# A Minibinder on the Helices of an LprI Family Protein

A histidine, whose ring can both pack against neighbors and exchange hydrogen bonds, stood out on the helical surface of our target, a lysozyme inhibitor LprI family protein from an unclassified Gilvimarinus.

The target sequence: MKPLLTLCVLLSATAPCLADCYDNAITQTELNRCACSQADDAQQQLHQVLASLHRLYADDEAFLQALTQAQSQWAASLEADLALKYPLAEKQAVYGSAYPLCLNSYRTELINARIAFLQQWLEGVEEGDVCSGSLMPAPAD

The starting minibinder, 86 residues long: SLYKKAMKEFGELLSEEFSGEEISIEEAKEVAKKFFEKNKAEGFEEFEKVFDKTMKGREEISITEANEFLGLALNIAQEELEEKAQ

Folding the sequences together gives this model.
């Protein structure tokens, strides 16, 4: 007697994707709200990365002072880059009703680039990298 | 979350109370103190220690810097308080 072939193929019924804010947005006001929320989430993630660096480097005063100075300059650079793209006063009159969407999408892009840059210090580098500087050795596999 | 609520309220207070480009460290701490009092939140003393350490040597900061470092100090202080509670 041949054994019964039990093929437990989980049905490919995907769980419903959590609705992206944008997937449910119809009006410009709703799209603008989605972009604002996305920028707020990116800012929170940035502060979480920075908090992790403050823990990892808690005993390295020179690094933490340099990090504070770098973030001070970056925050000013972020605002300058937003103003470079949208320099005119009376923002909604000039740039239209999508201005909050456009501004906050660009803000999110700039914040995400900074997060990726800072995550290098959390990830570390291979041991023996003579260019590592303040980067720590990565955890072993 | 308390972080999201804090960042909203910090932004509102900063924009309402200060029209200049810079505020003092003491004015920035007063913004945070108002948030903690209004929300009956614990941990202002830990927040203040973290913020003072981060801002060591600074007397004034821009509104942009205030948003950055008030939010950062809050995250660090909350993590430390959660650690102690365990």
């Amino acid at each position: 007697m041949k054994p019964l072939l039990t093929l437990c193929v989980l049905l490919s019924a995907t769980a419903p994707c959590l609705a992206d804010c944008y997937d449910n947005a119809i009006t410009q006001t709703e799209l603008n709200r989605c972009a604002c929320s996305q920028a707020d989430d990116a800012q929170q993630q940035l502060h979480q990365v920075l908090a992790s660096l403050h823990r990892l480097y808690a005993d390295d005063e020179a690094f933490l002072q340099a990090l504070t100075q770098a973030q001070s300059q970056w925050a000013a650079s972020l605002e300058a880059d937003l103003a470079l793209k949208y320099p005119l006063a009376e923002k909604q009159a000039v740039y239209g009703s999508a201005y909050p969407l456009c501004l906050n999408s660009y803000r999110t892009e700039l914040i995400n680039a900074r997060i990726a840059f800072l995550q290098q210090w959390l990830e570390g580098v291979e041991e023996g990298d003579v260019c590592s500087g303040s980067l720590m050795p990565a955890p072993a596999d | 979350s308390l972080y999201k609520k804090a960042m909203k309220e910090f932004g509102e207070l900063l924009s309402e109370e200060f029209s200049g480009e810079e505020i003092s460290i003491e004015e920035a701490k007063e913004v945070a103190k108002k948030f903690f009092e209004k929300n009956k939140a614990e941990g202002f003393e830990e927040f203040e220690k973290v913020f003072d350490k981060t801002m060591k040597g600074r007397e004034e900061i821009s509104i942009t810097e205030a948003n950055e470092f008030l939010g950062l100090a809050l995250n660090i202080a909350q993590e430390e308080l959660e650690e102690k509670a365990q």

Every structure and binding outcome here was predicted by computer, and none was measured.

That histidine was target His47, approached by the binder's first and fourth helices. Each trial mutated the best binder so far, which we'll call the reference, and was compared with it.

## The flanks of target His47

Trial 1 made p.Leu72Ile in helix 4, where the leucine rested against target His47 and Leu50. The variant ranked far worse and could not be placed reliably on the target. Isoleucine branches closer to the backbone, so the difficulty may have been shape or helix stability.

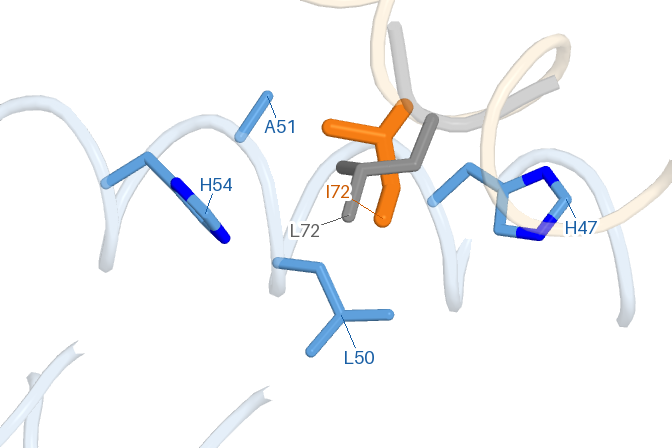
The p.Leu72Ile variant overlaid on the reference pose, with the old side chain gray, the new one orange, and target His47, Leu50, Ala51 and His54 blue. Here and below, any dashes link polar atoms that lie close in one sampled model; a bond that most other predictions lack is treated as absent in the text.

Trial 2 combined p.Tyr3Ser and p.Lys56Ser. The helix 1 tyrosine lay against target Gln44 and His47, hydrogen bonding to the latter, while the loop lysine formed a salt bridge with target Glu61. The pair was expected to reduce affinity sharply, and no dependable complex emerged. Serine was probably too short for either job, though the two effects could not be separated.

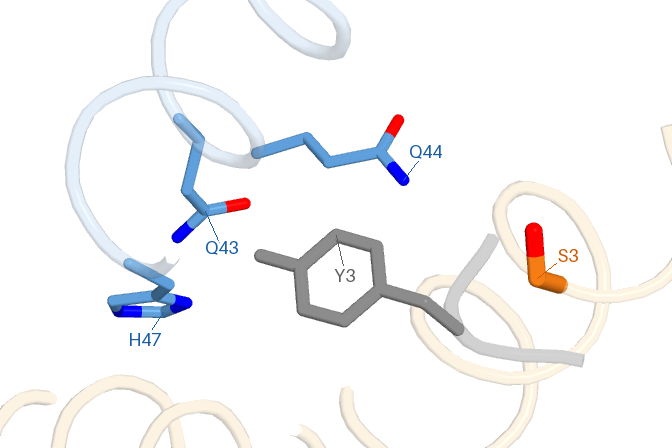
The p.Tyr3Ser mutation overlaid on the reference pose, beside target Gln43, Gln44 and His47.

Trial 3 introduced p.Lys4Tyr and p.Glu68Ser. In helix 1, the lysine touched target Asp40 and paired with Asp41; in helix 4, the glutamate hydrogen bonded to target His47 and Gln71. This design ranked much worse, its placement uncertain. Losing either charged side chain could have been responsible.

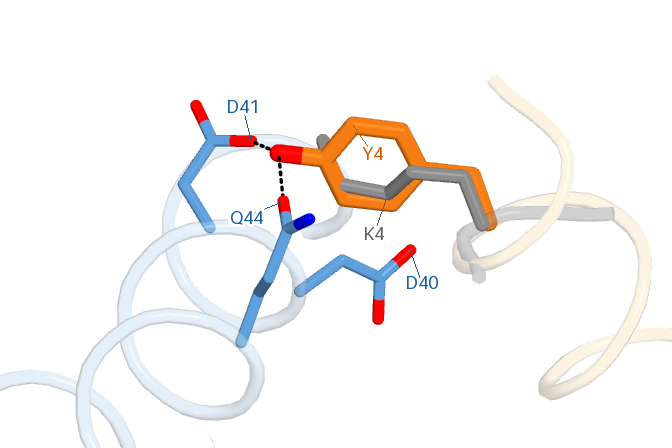
The p.Lys4Tyr mutation near target Asp40, Asp41 and Gln44.

## Helix 4 opposite target Gln71 and Ser72

Trial 4 paired p.Glu68Leu, at that same hydrogen-bonding glutamate, with p.Phe69Met, whose original ring lay across target Thr68, Gln71 and Ser72. A large reduction in affinity was predicted. There was no trustworthy pose to inspect, but removing a polar group and a flat ring together plausibly loosened the fit.

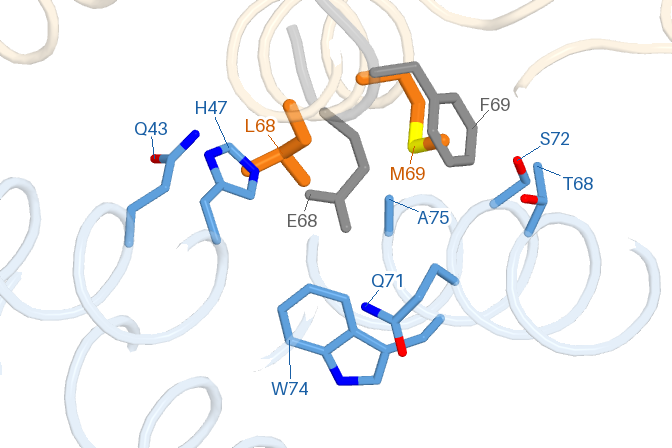
The p.Glu68Leu and p.Phe69Met mutations, with target residues including His47, Thr68, Gln71 and Ser72.

Trial 5 brought p.Thr64Asp and p.Phe69Glu to helix 4. The threonine had touched target Ala75, next to the phenylalanine's patch. The result ranked far worse, with no settled docking position. Burying new acids against uncharged residues may have been costly.

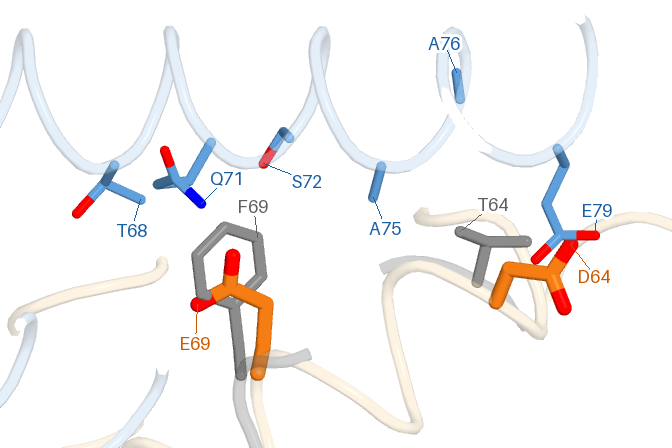
The p.Thr64Asp and p.Phe69Glu mutations, with target residues including Thr68, Ser72, Ala75 and Glu79.

Trial 6, p.Phe69Tyr, added just a hydroxyl to the ring covering target Thr68, Gln71 and Ser72. It was expected to reduce affinity greatly, and the binding geometry became unclear. Perhaps the ring, as it sat in this design, had no room for an extension.

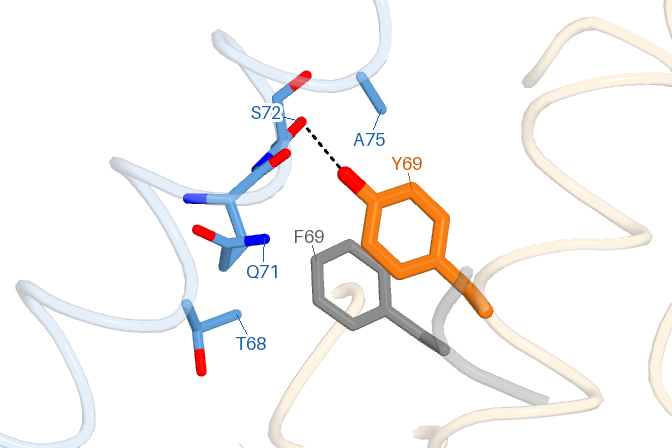
The p.Phe69Tyr mutation facing target Thr68, Gln71, Ser72 and Ala75.

Trial 7 made p.Glu68Ser alone, shortening the partner of target His47 and Gln71. The design ranked far worse and lacked a credible pose. Serine presumably could not span the distance, and this mutation could have sufficed to explain trial 3.

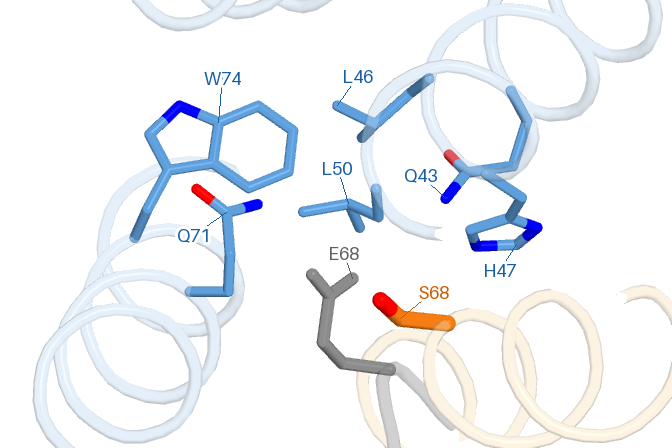
The p.Glu68Ser mutation among target residues including Gln43, His47 and Gln71.

Trial 8 made p.Phe69Met alone, replacing the ring over target Thr68, Gln71 and Ser72 with a flexible chain. Predicted affinity fell steeply, and the arrangement of the complex was doubtful. Hydrophobicity alone apparently could not replace the phenylalanine in the starting design, which remained the reference.

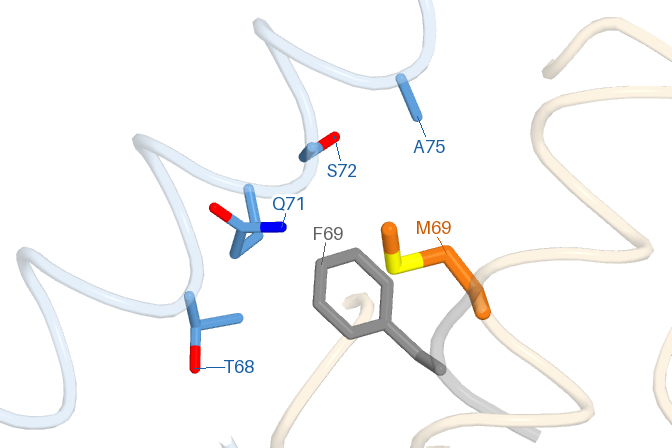
The p.Phe69Met mutation beside target Thr68, Gln71, Ser72 and Ala75.

## Helix 1, behind the contact surface

Trial 9 made p.Leu13Lys, at a helix 1 position with no persistent target contact. The variant ranked better and became the reference. The lysine had no lasting target partner either, so contacts did not explain the gain; an effect on the binder's own fold was one possibility.

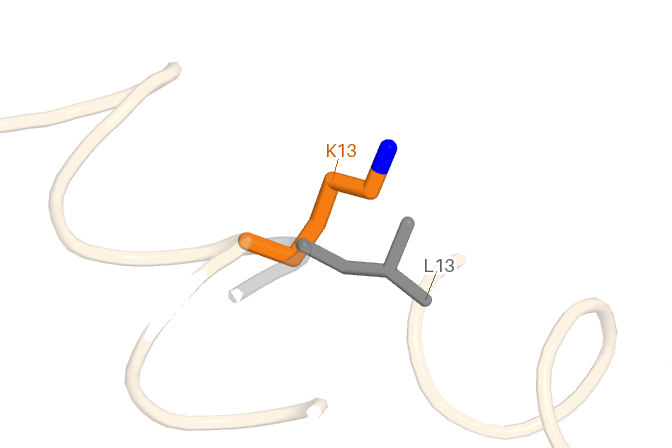
The p.Leu13Lys mutation, with no target residue near enough to draw.

## Helix 4 and its neighbors

Trial 10 added p.Glu68Leu and p.Leu72Phe to the binder now carrying Lys13. Here the glutamate hydrogen bonded to target Gln71 and, through its backbone, His47, while the leucine met target Leu50. The combination ranked much worse.

Binder Leu68 kept the backbone bond and touched target Leu46 and Gln71, and Phe72 spread over target Leu50, Ala51 and His54. The binder shifted, gaining a bond from its Arg58 to target Ser72, but its Lys4 left target Asp40 and Asp41, and its Phe69 left target Ser72. The added packing seemingly came at the expense of the overall fit.

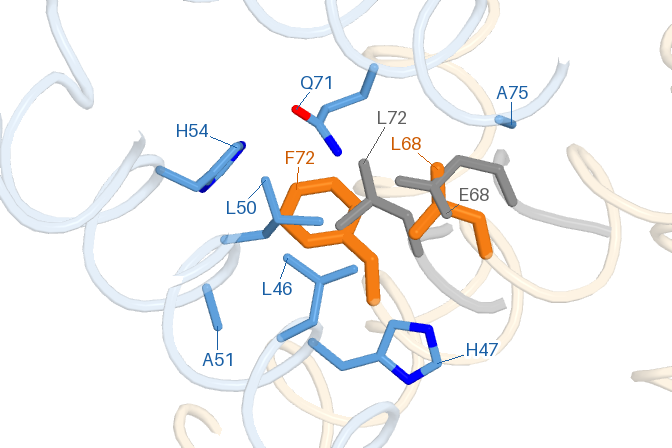
The p.Glu68Leu and p.Leu72Phe mutations, with target residues including Leu46, Leu50, His54 and Gln71.

Trial 11 joined p.Lys56Tyr, at the loop's salt bridge to target Glu61, with p.Glu79Leu, at a helix 4 residue then only grazing target Ala51 and Arg55. Together they were expected to reduce affinity substantially. The tyrosine lay along target Leu64, Gln65 and Thr68 and bonded to the Gln65 backbone, while the leucine just brushed Ala51. Binder Lys4 again lost its aspartate contacts. New packing may have been a poor exchange for complementary charges.

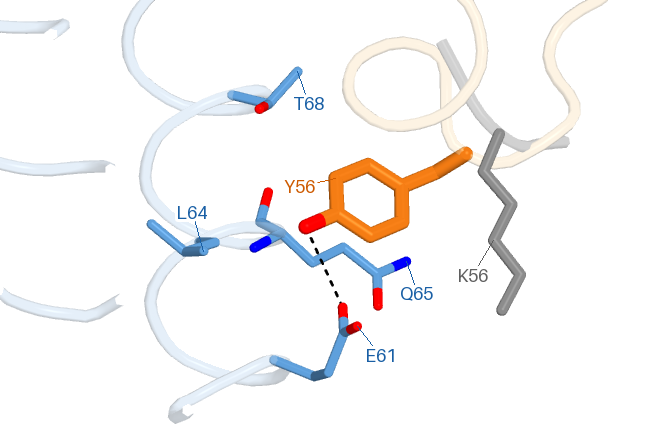
The p.Lys56Tyr mutation near target Glu61, Leu64, Gln65 and Thr68.

Trial 12 made p.Met55His in helix 3, where the methionine skimmed target Thr68, and p.Ile76Trp in helix 4, where the isoleucine sat against target Ala51 and His54. The ranking was far worse. The new histidine settled on target Thr68 and the tryptophan on target His54 and Arg55, but the pose moved. Despite fresh contacts around target Ala58, binder Lys4 lost its packing with target Asp41, binder Thr64 left target Ala75, and binder Glu68 lost its backbone bond to target His47. The bulky indole may have levered the binder aside.

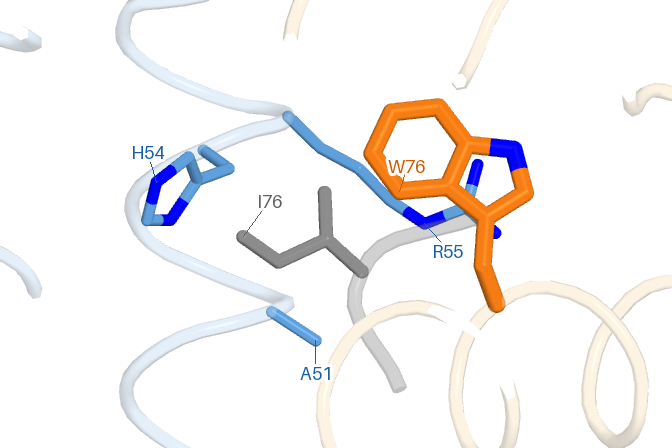
The p.Ile76Trp mutation beside target Ala51, His54 and Arg55, with the old binder superimposed on the new pose.

Trial 13 replaced two rings: p.Tyr3Leu, against target Gln44 and His47, and p.Phe69Gln, against target Thr68, Gln71 and Ser72. Affinity was expected to drop markedly, and no reliable pose was found. Giving up aromatic packing on both helices at once may have been too much, but neither mutation was isolated.

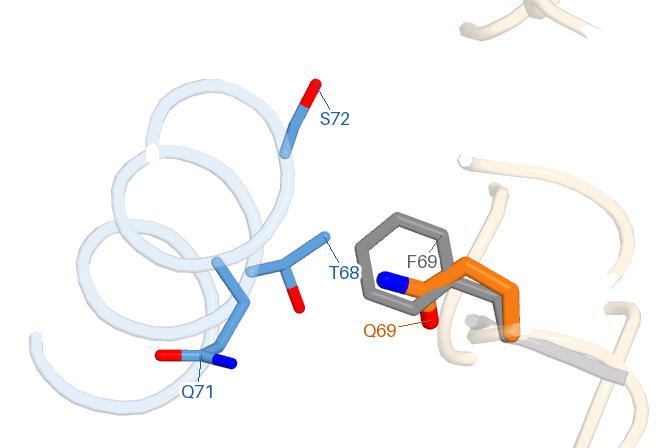
The p.Phe69Gln mutation overlaid on the reference pose, with target Thr68, Gln71 and Ser72.

Trial 14 combined p.Glu65His and p.Ile76Ser in helix 4. The glutamate had touched and hydrogen bonded to target Ser72, and the isoleucine had covered target Ala51 and His54. This variant ranked far worse, leaving its position unresolved. Loss of the bond, the hydrophobic cover or both was a plausible cause.

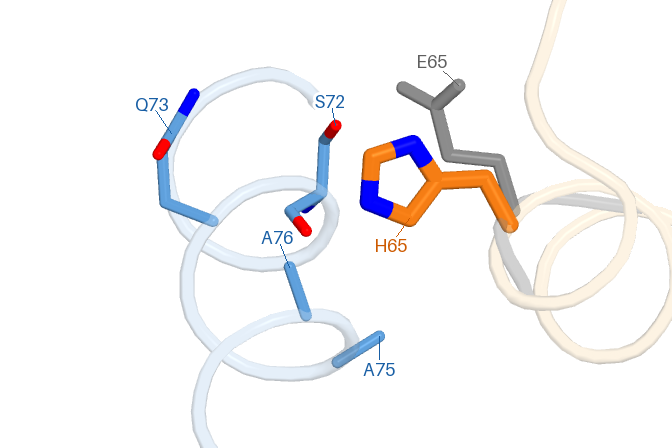
The p.Glu65His mutation overlaid on the reference pose, near target Ser72, Gln73, Ala75 and Ala76.

## The surface around target Thr68

Trial 15 introduced p.Thr54Ile in helix 3, where the threonine touched target Thr68, and p.Glu83Tyr in helix 4, where the glutamate formed a salt bridge with target Arg55. The pair was expected to enhance affinity, and both joined Lys13 in the reference. The isoleucine leaned on target His54, the tyrosine found no stable partner, and binder Asn75 picked up target Gln48. Better hydrophobic packing was a reasonable explanation, although the credit belonged to the pair.

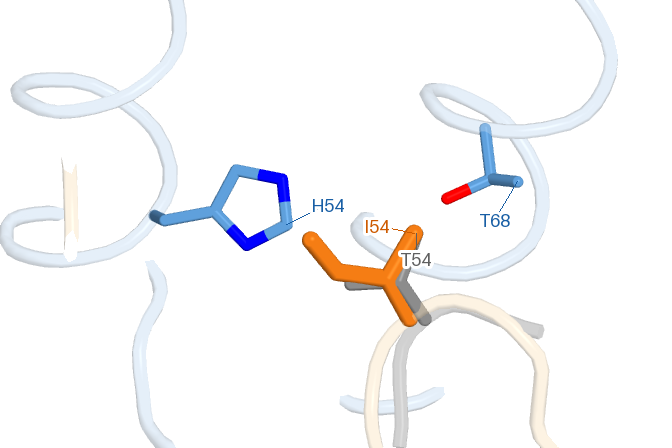
The p.Thr54Ile mutation with target His54 and Thr68.

Trial 16 made p.Arg58Tyr, at a loop residue without consistent target contact, and p.Asn67His, at a helix 4 residue in faint contact with target His47. The design ranked better, and both mutations were carried forward. The tyrosine rested on target Thr68 and hydrogen bonded to target Gln69. The new histidine held no regular contact, and binder Asn75 let go of target Gln48. The loop's new foothold may have helped, but neither mutation was tried alone.

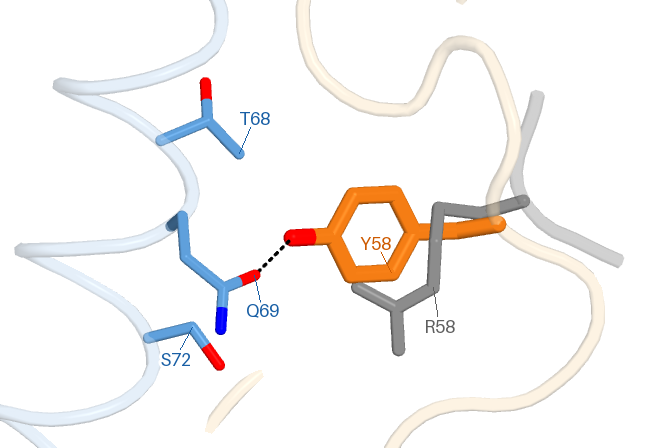
The p.Arg58Tyr mutation beside target Thr68, Gln69 and Ser72.

Trial 17 paired p.Phe69Gln, at the ring over target Thr68, Gln71 and Ser72, with p.Asn75Ile, at a helix 4 residue touching target His47. The ranking was essentially unchanged, so the reference stayed. The glutamine hydrogen bonded to target Ser72 and the Thr68 backbone, and the isoleucine still met His47. Binder Glu68 gained packing against target His47 but lost its bond to Gln71, and binder Glu65 lost its bond to target Ser72. Gains and losses may have balanced. Unlike in trial 13, binder Tyr3, Ile54 and Tyr58 were present, perhaps steadying the complex.

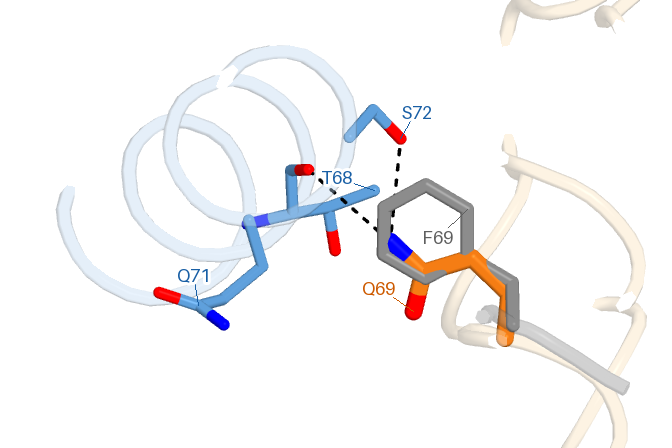
The p.Phe69Gln mutation facing target Thr68, Gln71 and Ser72.

## The whole interface

The best design came from trial 16 and ranked far better than the start. It carried p.Leu13Lys, p.Thr54Ile, p.Arg58Tyr, p.Asn67His and p.Glu83Tyr, and its interface was predicted with confidence.

Its sequence: SLYKKAMKEFGEKLSEEFSGEEISIEEAKEVAKKFFEKNKAEGFEEFEKVFDKIMKGYEEISITEAHEFLGLALNIAQEELEYKAQ

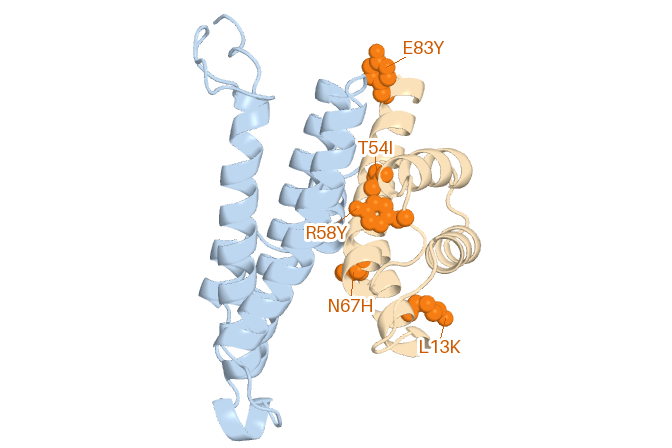
The final complex, with the target pale blue, the binder pale orange and the mutated side chains as orange spheres.

So what did this target want? The predictions favored surrounding target His47 with the binder's aromatic Tyr3, hydrogen-bonding Glu68 and aliphatic Leu72, with Met7 and Asn75 alongside. Single mutations supported glutamate over serine at 68 and leucine over isoleucine at 72. At binder position 69, phenylalanine beat tyrosine and methionine, while glutamine was tolerated in an improved design together with Ile75.

Farther out, where the evidence came from paired mutations, the predictions favored binder Lys4, Lys56 and Glu79 opposite target Asp41, Glu61 and Arg55, respectively. They also favored keeping the binder's polar Glu65 and modestly sized Thr64 and Ile76. Gains accompanied a hydrophobic Ile54 and a hydrogen-bonding aromatic Tyr58 at the binder's edge, and a lysine at position 13, away from the target.

The changes to avoid, by these predictions, were trimming contact residues to serine, adding acids at binder positions 64 and 69 together, and introducing large rings at 72 or 76, which came with new local contacts but a displaced binder.